The surface this nanobody covers on its target, a MoaF-like domain-containing protein from Pseudonocardiaceae, is a stretch of strands bordered by loops. The strands offer hydrophobic side chains mixed with histidines and charged groups, while one loop presents a methionine to the binder.

Target sequence: MAAQLVGKTFAADLGPLQVRCTYESATRMTFVVTSGAGMTADGHTETVDVEIVEIRPQVYLVSWQEADGATVVHVEDLAASTLQSIVTLDGRLHRLTGTIKEI

Starting nanobody: EVQLVESGGGLVQTGDSLRLSCAASGSSQGFLAVAWFRQAPGKQRELVARVSRGDGTEYADFAKVRFTISRDTAKQTVYLQMSSLRPEDTAVYYCAVLAGNDIYWGQGTQVTVSS

In silico complex, binder last:
């Protein structure tokens, strides 16, 4: 199901926010904020339990919850190198878009 | 498009307090981070305080004791409570927010602290 993600590290470029995501297994991912553009702290790291669904070859729906209560959904299109990110926290939806590339 | 309007600046004396406000409009999304920056004449813009999800609140060393950042998410308003003001706090204060893929900036509000 997640063969193209597991054991690999990806750079997510969401504009001011840049993040490194490492899929340690089909159910575990660690992310590091590599740049918060002065608005958030660089180096913030969290390991999360993920659910990965292959929508079609090279396109994954990835979801998890973060310690601050946020729910995050990513659509990771490895064929197009695009990322859609939806974060819901405190009843508020945040939409970010960008690129994702294996590094 | 997010628009930010700062208010609450002015001329005050050493030791006074001021509360700066930053009213945001034009966005249906929340803010992933909010911050206050300042720029004194001839100096680089510098962080005063910020609040972001997951990272909590961070203050510059000069602000840790004397300033408090807060926000009212229902009103989409960001505040900076400044106390024990000193002449070296004289600067233009800017509000900034991170919304979606962009950082938005206000036009700034002048704070002048006389001896």
């Amino acid at each position: 199901m997640a063969a193209q993600l597991v054991g690999k590290t990806f750079a997510a470029d969401l504009g001011p926010l840049q993040v490194r995501c490492t899929y340690e297994s089909a159910t575990r991912m660690t992310f590091v904020v590599t740049s918060g553009a002065g608005m958030t702290a660089d180096g913030h790291t969290e390991t999360v339990d993920v659910e990965i669904v292959e929508i079609r070859p090279q396109v994954y729906l990835v979801s998890w919850q973060e310690a601050d209560g946020a729910t995050v959904v990513h659509v990771e299109d490895l064929a197009a190198s695009t990322l859609q990110s939806i974060v819901t926290l405190d009843g508020r939806l945040h939409r970010l878009t960008g690129t994702i590339k294996e590094i | 498009e997010v628009q930010l309007v700062e208010s609450g600046g002015g001329l005050v004396q050493t030791g006074d307090s001021l509360r700066l406000s930053c009213a945001a409009s034009g966005s249906s999304q929340g803010f992933l981070a909010v911050a206050w920056f300042r720029q004194a004449p001839g100096k680089q813009r510098e962080l005063v305080a910020r609040v972001s999800r997951g990272d909590g609140t961070e203050y510059a060393d000069f602000a840790k004791v004397r300033f408090t950042i807060s926000r009212d998410t229902a009103k989409q308003t960001v505040y900076l409570q400044m106390s024990s003001l000193r002449p070296e706090d004289t600067a233009v204060y800017y509000c900034a927010v991170l919304a979606g893929n962009d950082i938005y900036w206000g036009q700034g509000t002048q704070v002048t602290v006389s001896s």

All structures and outcomes here are computed rather than measured, so real binding may differ. Numbering runs sequentially along each chain, without an antibody scheme. Each round mutates the parent, meaning the best binder so far.

We begin with Q29D in CDR1, where the glutamine hydrogen-bonds to the backbone of target R95. Does this mutation hurt binding?

Prediction: No, modelled binding is essentially unchanged. The aspartate loses that bond and only grazes target L93, suggesting that the bond contributes little. We keep the starting design.

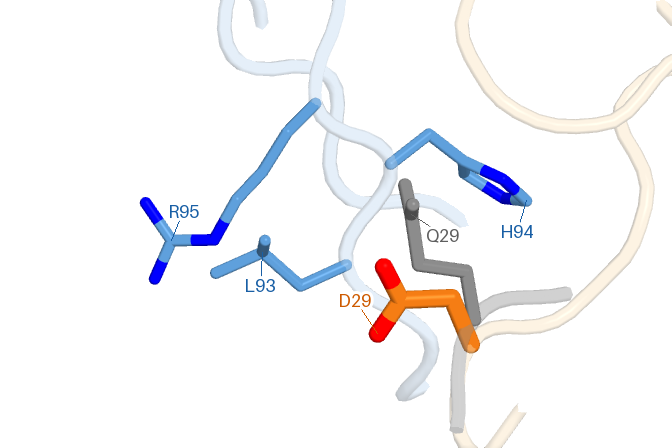
Q29D beside target L93, H94 and R95, with the old side chain gray, the new one orange and target residues blue. In every panel, a dashed line is a polar contact in that particular model; the description keeps to bonds found in a majority of the models.

In CDR2, S52 rests against target T40, while G54 just reaches target H44 and D68. Would S52Y/G54W be expected to raise or lower binding relative to the parent?

Prediction: Lower it, most likely. Y52 meets target T40 and A41, and W54 lies against target V33 and H44, hydrogen-bonding to H44 and E66. These added contacts do not explain the loss, and the pair is dropped.

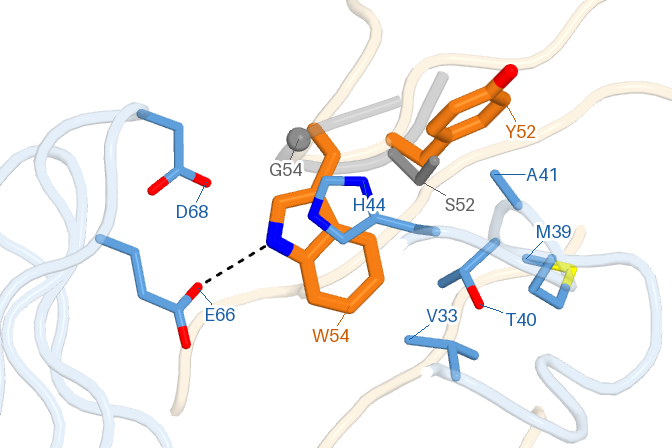
S52Y/G54W with target V33, M39, T40, A41, H44, E66 and D68.

Binder A33, in CDR1, touches target M39. Is the effect of A33Y on affinity positive, negative, or null?

Prediction: Negative. The tyrosine reaches target M39 and T40, but binder G30, L32 and S52 lose contacts with target H94, L96 and T40, respectively. The larger ring probably wedges the surfaces apart, and alanine stays.

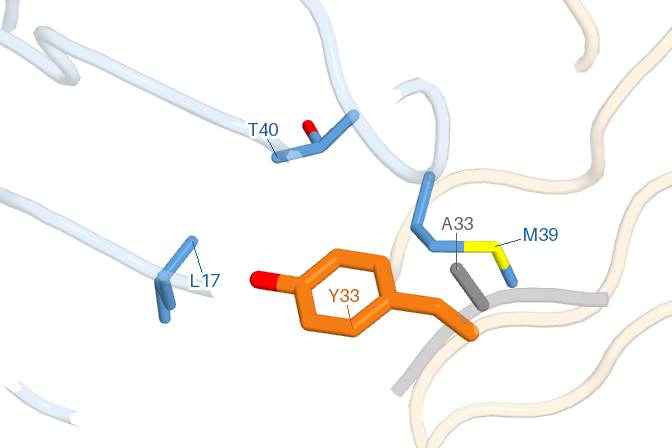
A33Y with target L17, M39 and T40.

Now combine Q29D/G54W, replacing the glutamine bonded to target R95 and the glycine near target H44 and D68. In which direction does affinity shift?

Prediction: Upward; computed affinity rises, and this becomes the parent. D29 touches target L93 and holds R95 through a backbone hydrogen bond and a salt bridge. W54 settles among target L17, V33, T40 and H44 and hydrogen-bonds to E66. Since Q29D alone changes little, the tryptophan probably makes the difference by filling space that glycine leaves empty, although it may need D29 alongside.

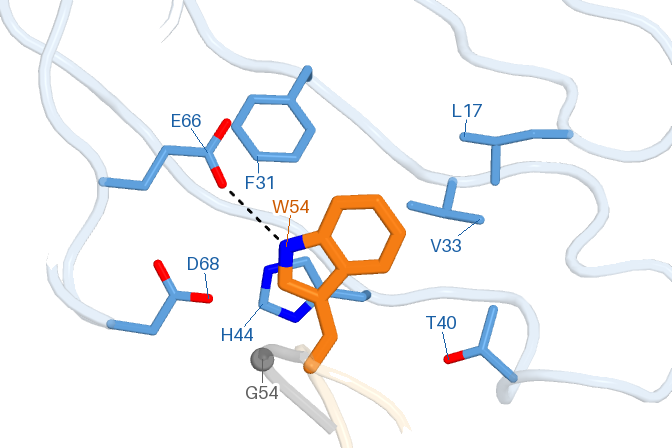
G54W with target L17, F31, V33, T40, H44, E66 and D68.

The binder's framework also meets target M39, for instance through A35. Does A35F hurt binding?

Prediction: Yes, predicted binding falls sharply. The phenylalanine merely brushes target A37. Binder F37 loses target M39, R50 loses its contact with target T40, and D29 loses its bond to the target backbone. There seems to be no room for a ring in the methionine's pocket, so we retain A35.

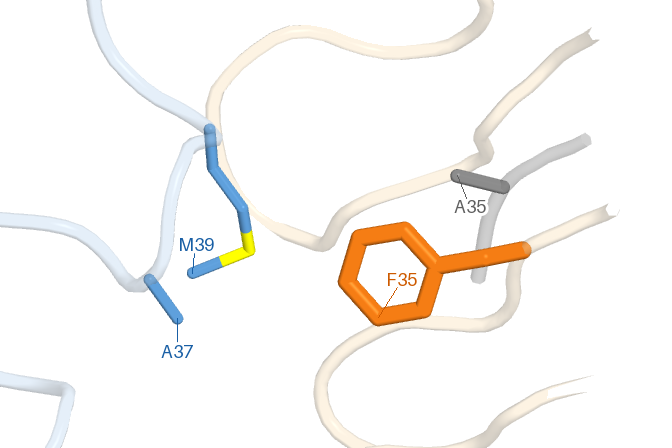
A35F with target A37 and M39.

In the parent, S52 touches and hydrogen-bonds to target T40, while I103 in CDR3 leans on target P16 and M39. Should S52N/I103T raise or lower binding?

Prediction: Lower it, most likely. N52 still touches T40 and bonds to the M39 backbone, but T103 only skims target P16 and A37, and W54 loses its bond to target E66. Reduced hydrophobic contact at position 103 is a plausible cause, though either mutation could be responsible. Neither is kept.

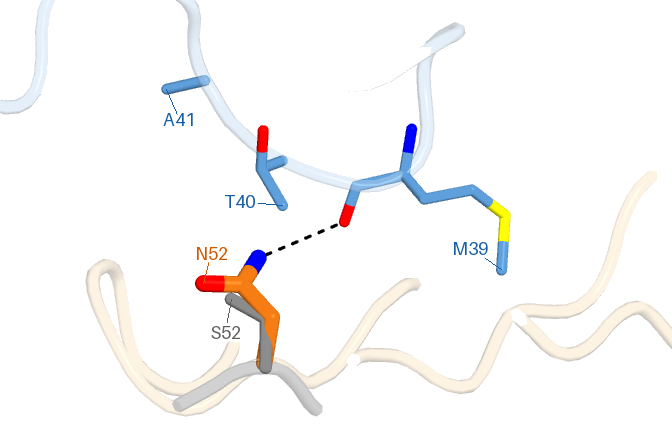
S52N with target M39, T40 and A41.

The backbone of G30 in CDR1 hydrogen-bonds to target L93 and H94. N101 in CDR3 bonds to target L14 and T97 and lies against L96. Is the effect of G30S/N101T positive, negative, or null?

Prediction: Negative, so the parent stands. S30 touches target R92 and bonds to H94, while T101 contacts L14 and L96 without the asparagine's hydrogen bonds. D29 also loses its bonds to target R95. The thinner polar network may account for the decline, but we cannot separate the mutations.

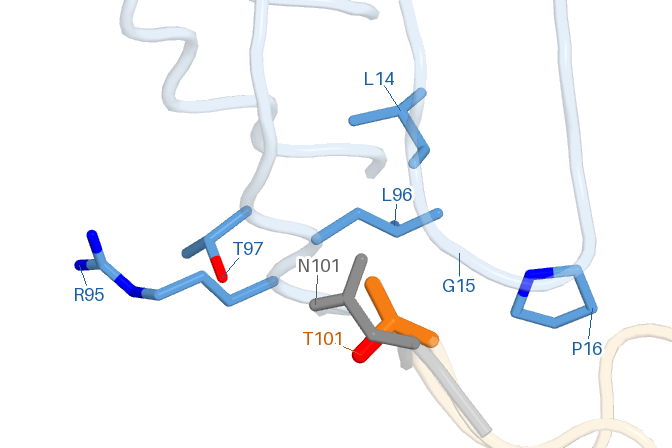
N101T with target L14, G15, P16, R95, L96 and T97.

R50 in CDR2 runs along target M39 and T40 and hydrogen-bonds to the G38 backbone, whereas V97 in CDR3 scarcely reaches M39. Which way does R50I/V97L shift affinity?

Prediction: Downward; affinity is expected to drop, and the pair is set aside. I50 retains only M39, and L97 remains peripheral. Losing arginine's reach and hydrogen bond seems the likelier cause, although L97 is not tested alone.

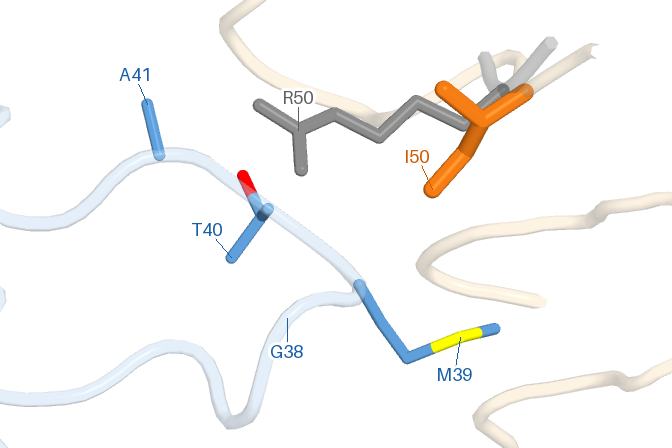
R50I with target G38, M39, T40 and A41.

Binder D29 touches target L93 and forms a salt bridge and hydrogen bond with R95, while binder I103 contacts target P16 and M39. Does D29W/I103L hurt binding?

Prediction: Yes, modelled binding weakens. W29 spreads across target L93, H94 and R95 without the polar bonds, and L103 keeps M39 but loses P16. Either loss might outweigh the added aromatic contact. The parent is unchanged.

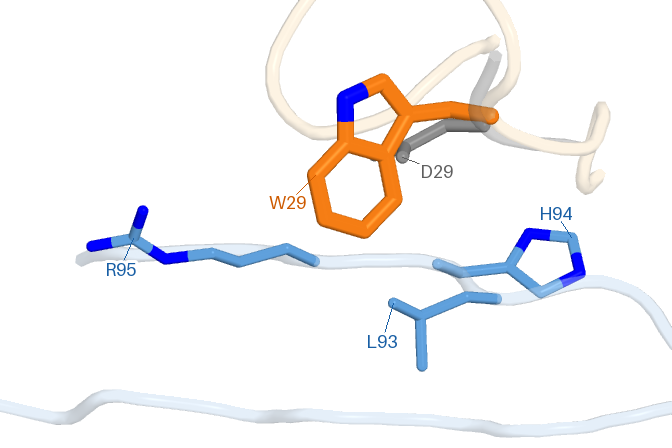
D29W with target L93, H94 and R95.

Consider S52R/G100L. The serine bonds to target T40, and the CDR3 glycine sits at the fringe of target R95 and L96. Would you expect binding to rise or fall?

Prediction: Fall, and by a large margin. The binder can no longer be placed reliably on the target, so there are no new contacts to interpret. Crowding by one or both larger side chains is only a guess. Both are discarded.

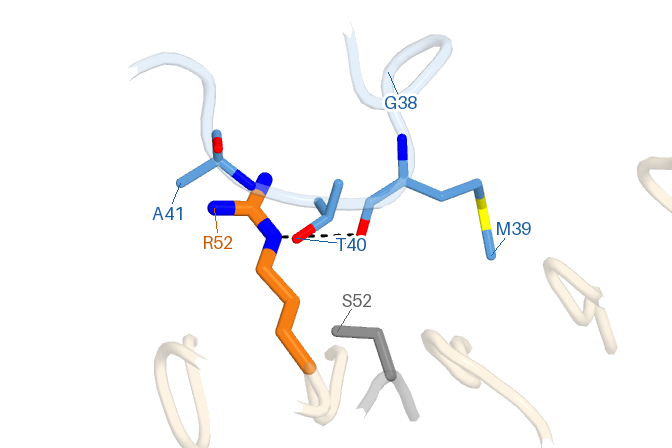
S52R with target G38, M39, T40 and A41.

G30N/I103L replaces the glycine whose backbone bonds to target L93 and H94, and the isoleucine against target P16 and M39. Is its effect on affinity positive, negative, or null?

Prediction: Roughly null, and the parent stays. N30 bonds to the L93 backbone, L103 touches only M39, and D29 loses its bonds to target R95. Those bonds and the P16 contact appear dispensable here, unless the mutations offset each other.

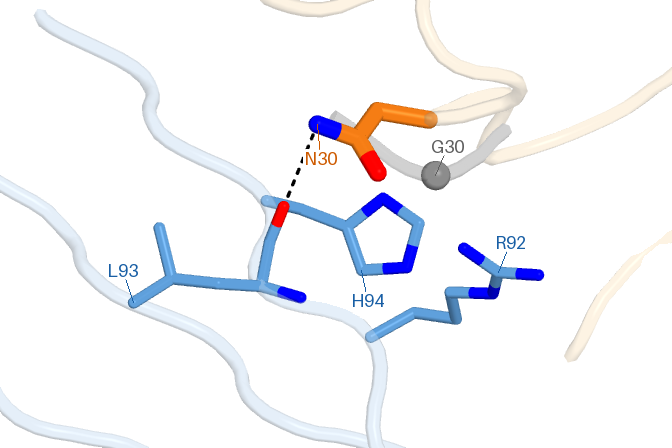
G30N with target R92, L93 and H94.

D102 in CDR3 makes only glancing contact with target P16. In which direction does D102N move affinity?

Prediction: Neither; computed affinity is about the same. The asparagine is just as marginal against P16, so the charge probably matters little at this edge. We continue with D102.

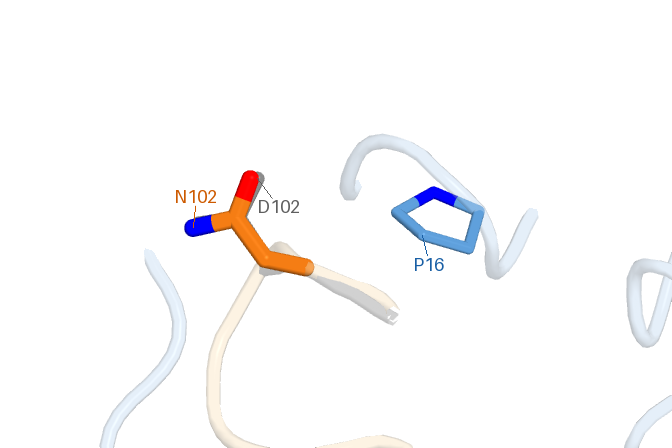
D102N with target P16.

R53 in CDR2 forms salt bridges with target E66 and D68. Does R53I hurt binding?

Prediction: No, it is predicted to help, and I53 enters the parent. The isoleucine rests on target L89. The salt bridges disappear, as do the bonds from D29 to target R95 and from G30 to target L93. Contacts alone do not explain the gain; perhaps arginine's broad tip fits awkwardly in this spot beside binder W54.

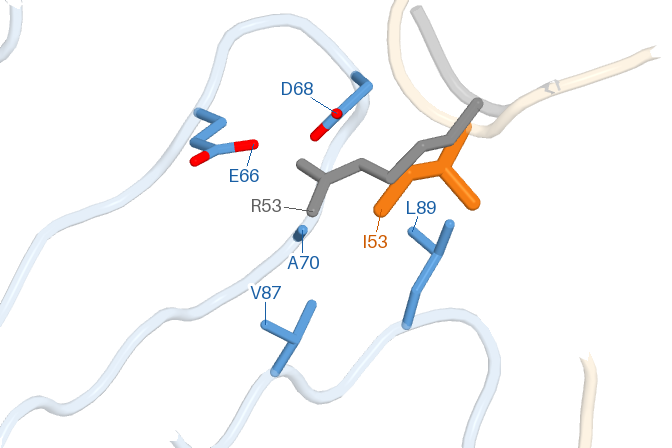
R53I with target E66, D68, A70, V87 and L89.

Return to binder R50, which bonds to the backbone of target G38 and lies along M39 and T40. Would R50K raise or lower binding?

Prediction: Lower it, most likely, so arginine stays. Lysine keeps only the M39 contact, as isoleucine does, and the return of the CDR1 bonds to target L93 and R95 does not compensate. Positive charge seems insufficient: this loop probably favors the reach and hydrogen-bonding geometry of arginine's guanidinium group.

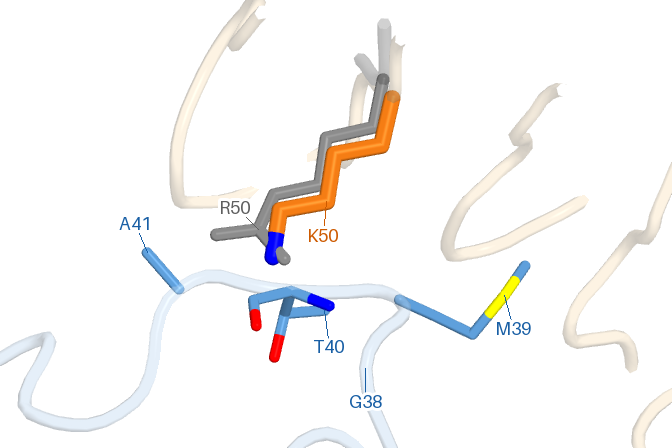
R50K with target G38, M39, T40 and A41.

The parent's I53 sits against target L89. Is the effect of I53K positive, negative, or null?

Prediction: Null, or close to it, and I53 is retained. Lysine restores the salt bridges to target E66 and D68 while still touching L89, although W54 loses its bond to E66. Since a charged and a nonpolar residue fare alike, hydrocarbon contact with L89 may matter more than charge.

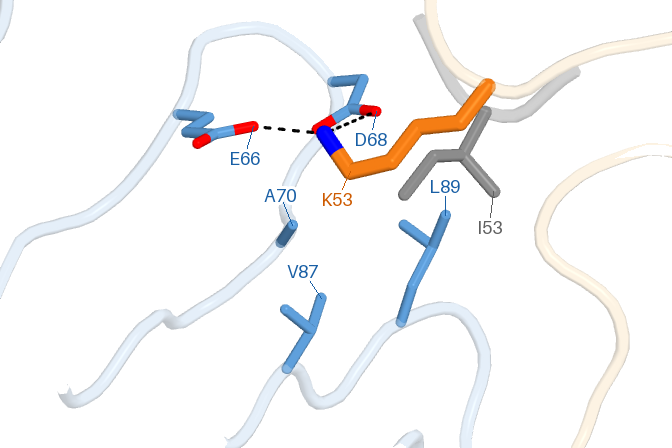
I53K with target E66, D68, A70, V87 and L89.

L98 in CDR3 nestles against target P16 and M39. Which way does L98I shift affinity?

Prediction: Downward; modelled affinity drops, and leucine stays. Isoleucine touches the same residues. Elsewhere, binder S52 and D55 lose hydrogen bonds to target T40, while other contacts form. This mixed picture gives no clear explanation, though branching nearer the backbone may disturb the fit around M39.

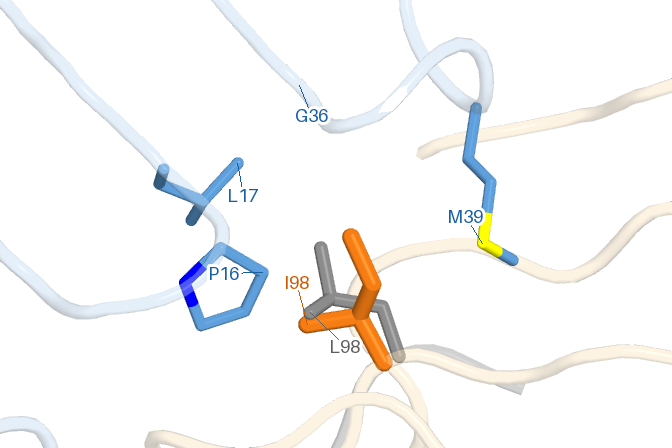
L98I with target P16, L17, G36 and M39.

Binder S52 still touches and hydrogen-bonds to target T40. Does S52Y, made alone in this parent, hurt binding?

Prediction: No, predicted binding improves, and Y52 is carried forward. The ring covers target T40 and A41, and the tyrosine bonds to the A41 backbone as binder D55 lets go of it. The CDR1 bonds to target L93 and R95 also return. Broader coverage of the loop may help, but apparently only in context: Y52 and W54 together fare poorly in the starting design, which lacks D29 and I53.

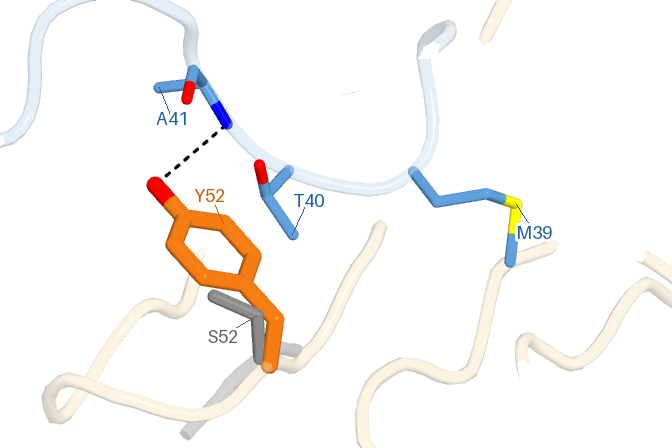
S52Y with target M39, T40 and A41.

Binder W54 now contacts target F31, V33, T40 and H44, and hydrogen-bonds to E66 and, through its backbone, to D68. Would W54H raise or lower binding?

Prediction: Lower it, and steeply, so tryptophan stays. Histidine touches only H44 and bonds to D68. Its neighbors suffer too, with Y52 losing target A41 and D55 losing D68. The smaller, more polar ring probably cannot fill this hollow or brace the rest of CDR2.

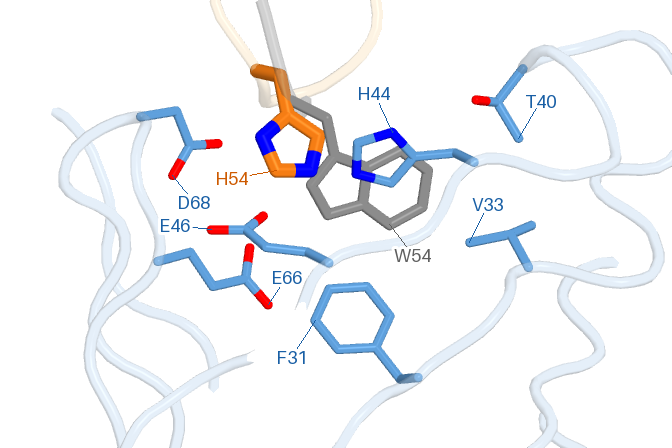
W54H with target F31, V33, T40, H44, E46, E66 and D68.

The best design overall carries Q29D/S52Y/R53I/G54W. It is predicted to bind far better than the starting nanobody, and its interface is modelled with confidence.

Final sequence: EVQLVESGGGLVQTGDSLRLSCAASGSSDGFLAVAWFRQAPGKQRELVARVYIWDGTEYADFAKVRFTISRDTAKQTVYLQMSSLRPEDTAVYYCAVLAGNDIYWGQGTQVTVSS

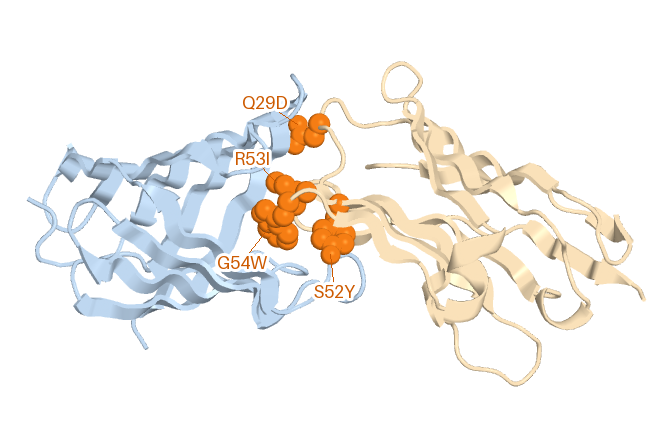
The final complex, with the target pale blue, the binder pale orange and the side chains of Q29D/S52Y/R53I/G54W as orange spheres.

What, then, does this target want from a binder? The predictions favor a snug hydrophobic pocket for target M39, built from binder A33, A35, F37, A96, L98 and I103. Positions 33 and 35 do better with alanine than with the aromatic rings tried, and 98 prefers leucine to isoleucine. Beside the pocket, arginine at 50 holds the target loop's backbone in a way lysine does not.

Further along CDR2, they favor tryptophan at 54, joining a broad hydrophobic face to a hydrogen bond with target E66. Position 53 takes isoleucine or lysine against target L89, and with D29, I53 and W54 present, 52 benefits from tyrosine. On the flanks, G30 and N101 bond to the target backbone and are reasonable to keep, though neither is changed alone, while 29 and 102 accept an acid or an amide.

The predictions argue against crowding the methionine pocket, shrinking W54, or putting arginine at 52 together with leucine at 100. They also caution against assuming that an extra contact or salt bridge is a gain, since its value appears to depend on how the neighboring residues fit.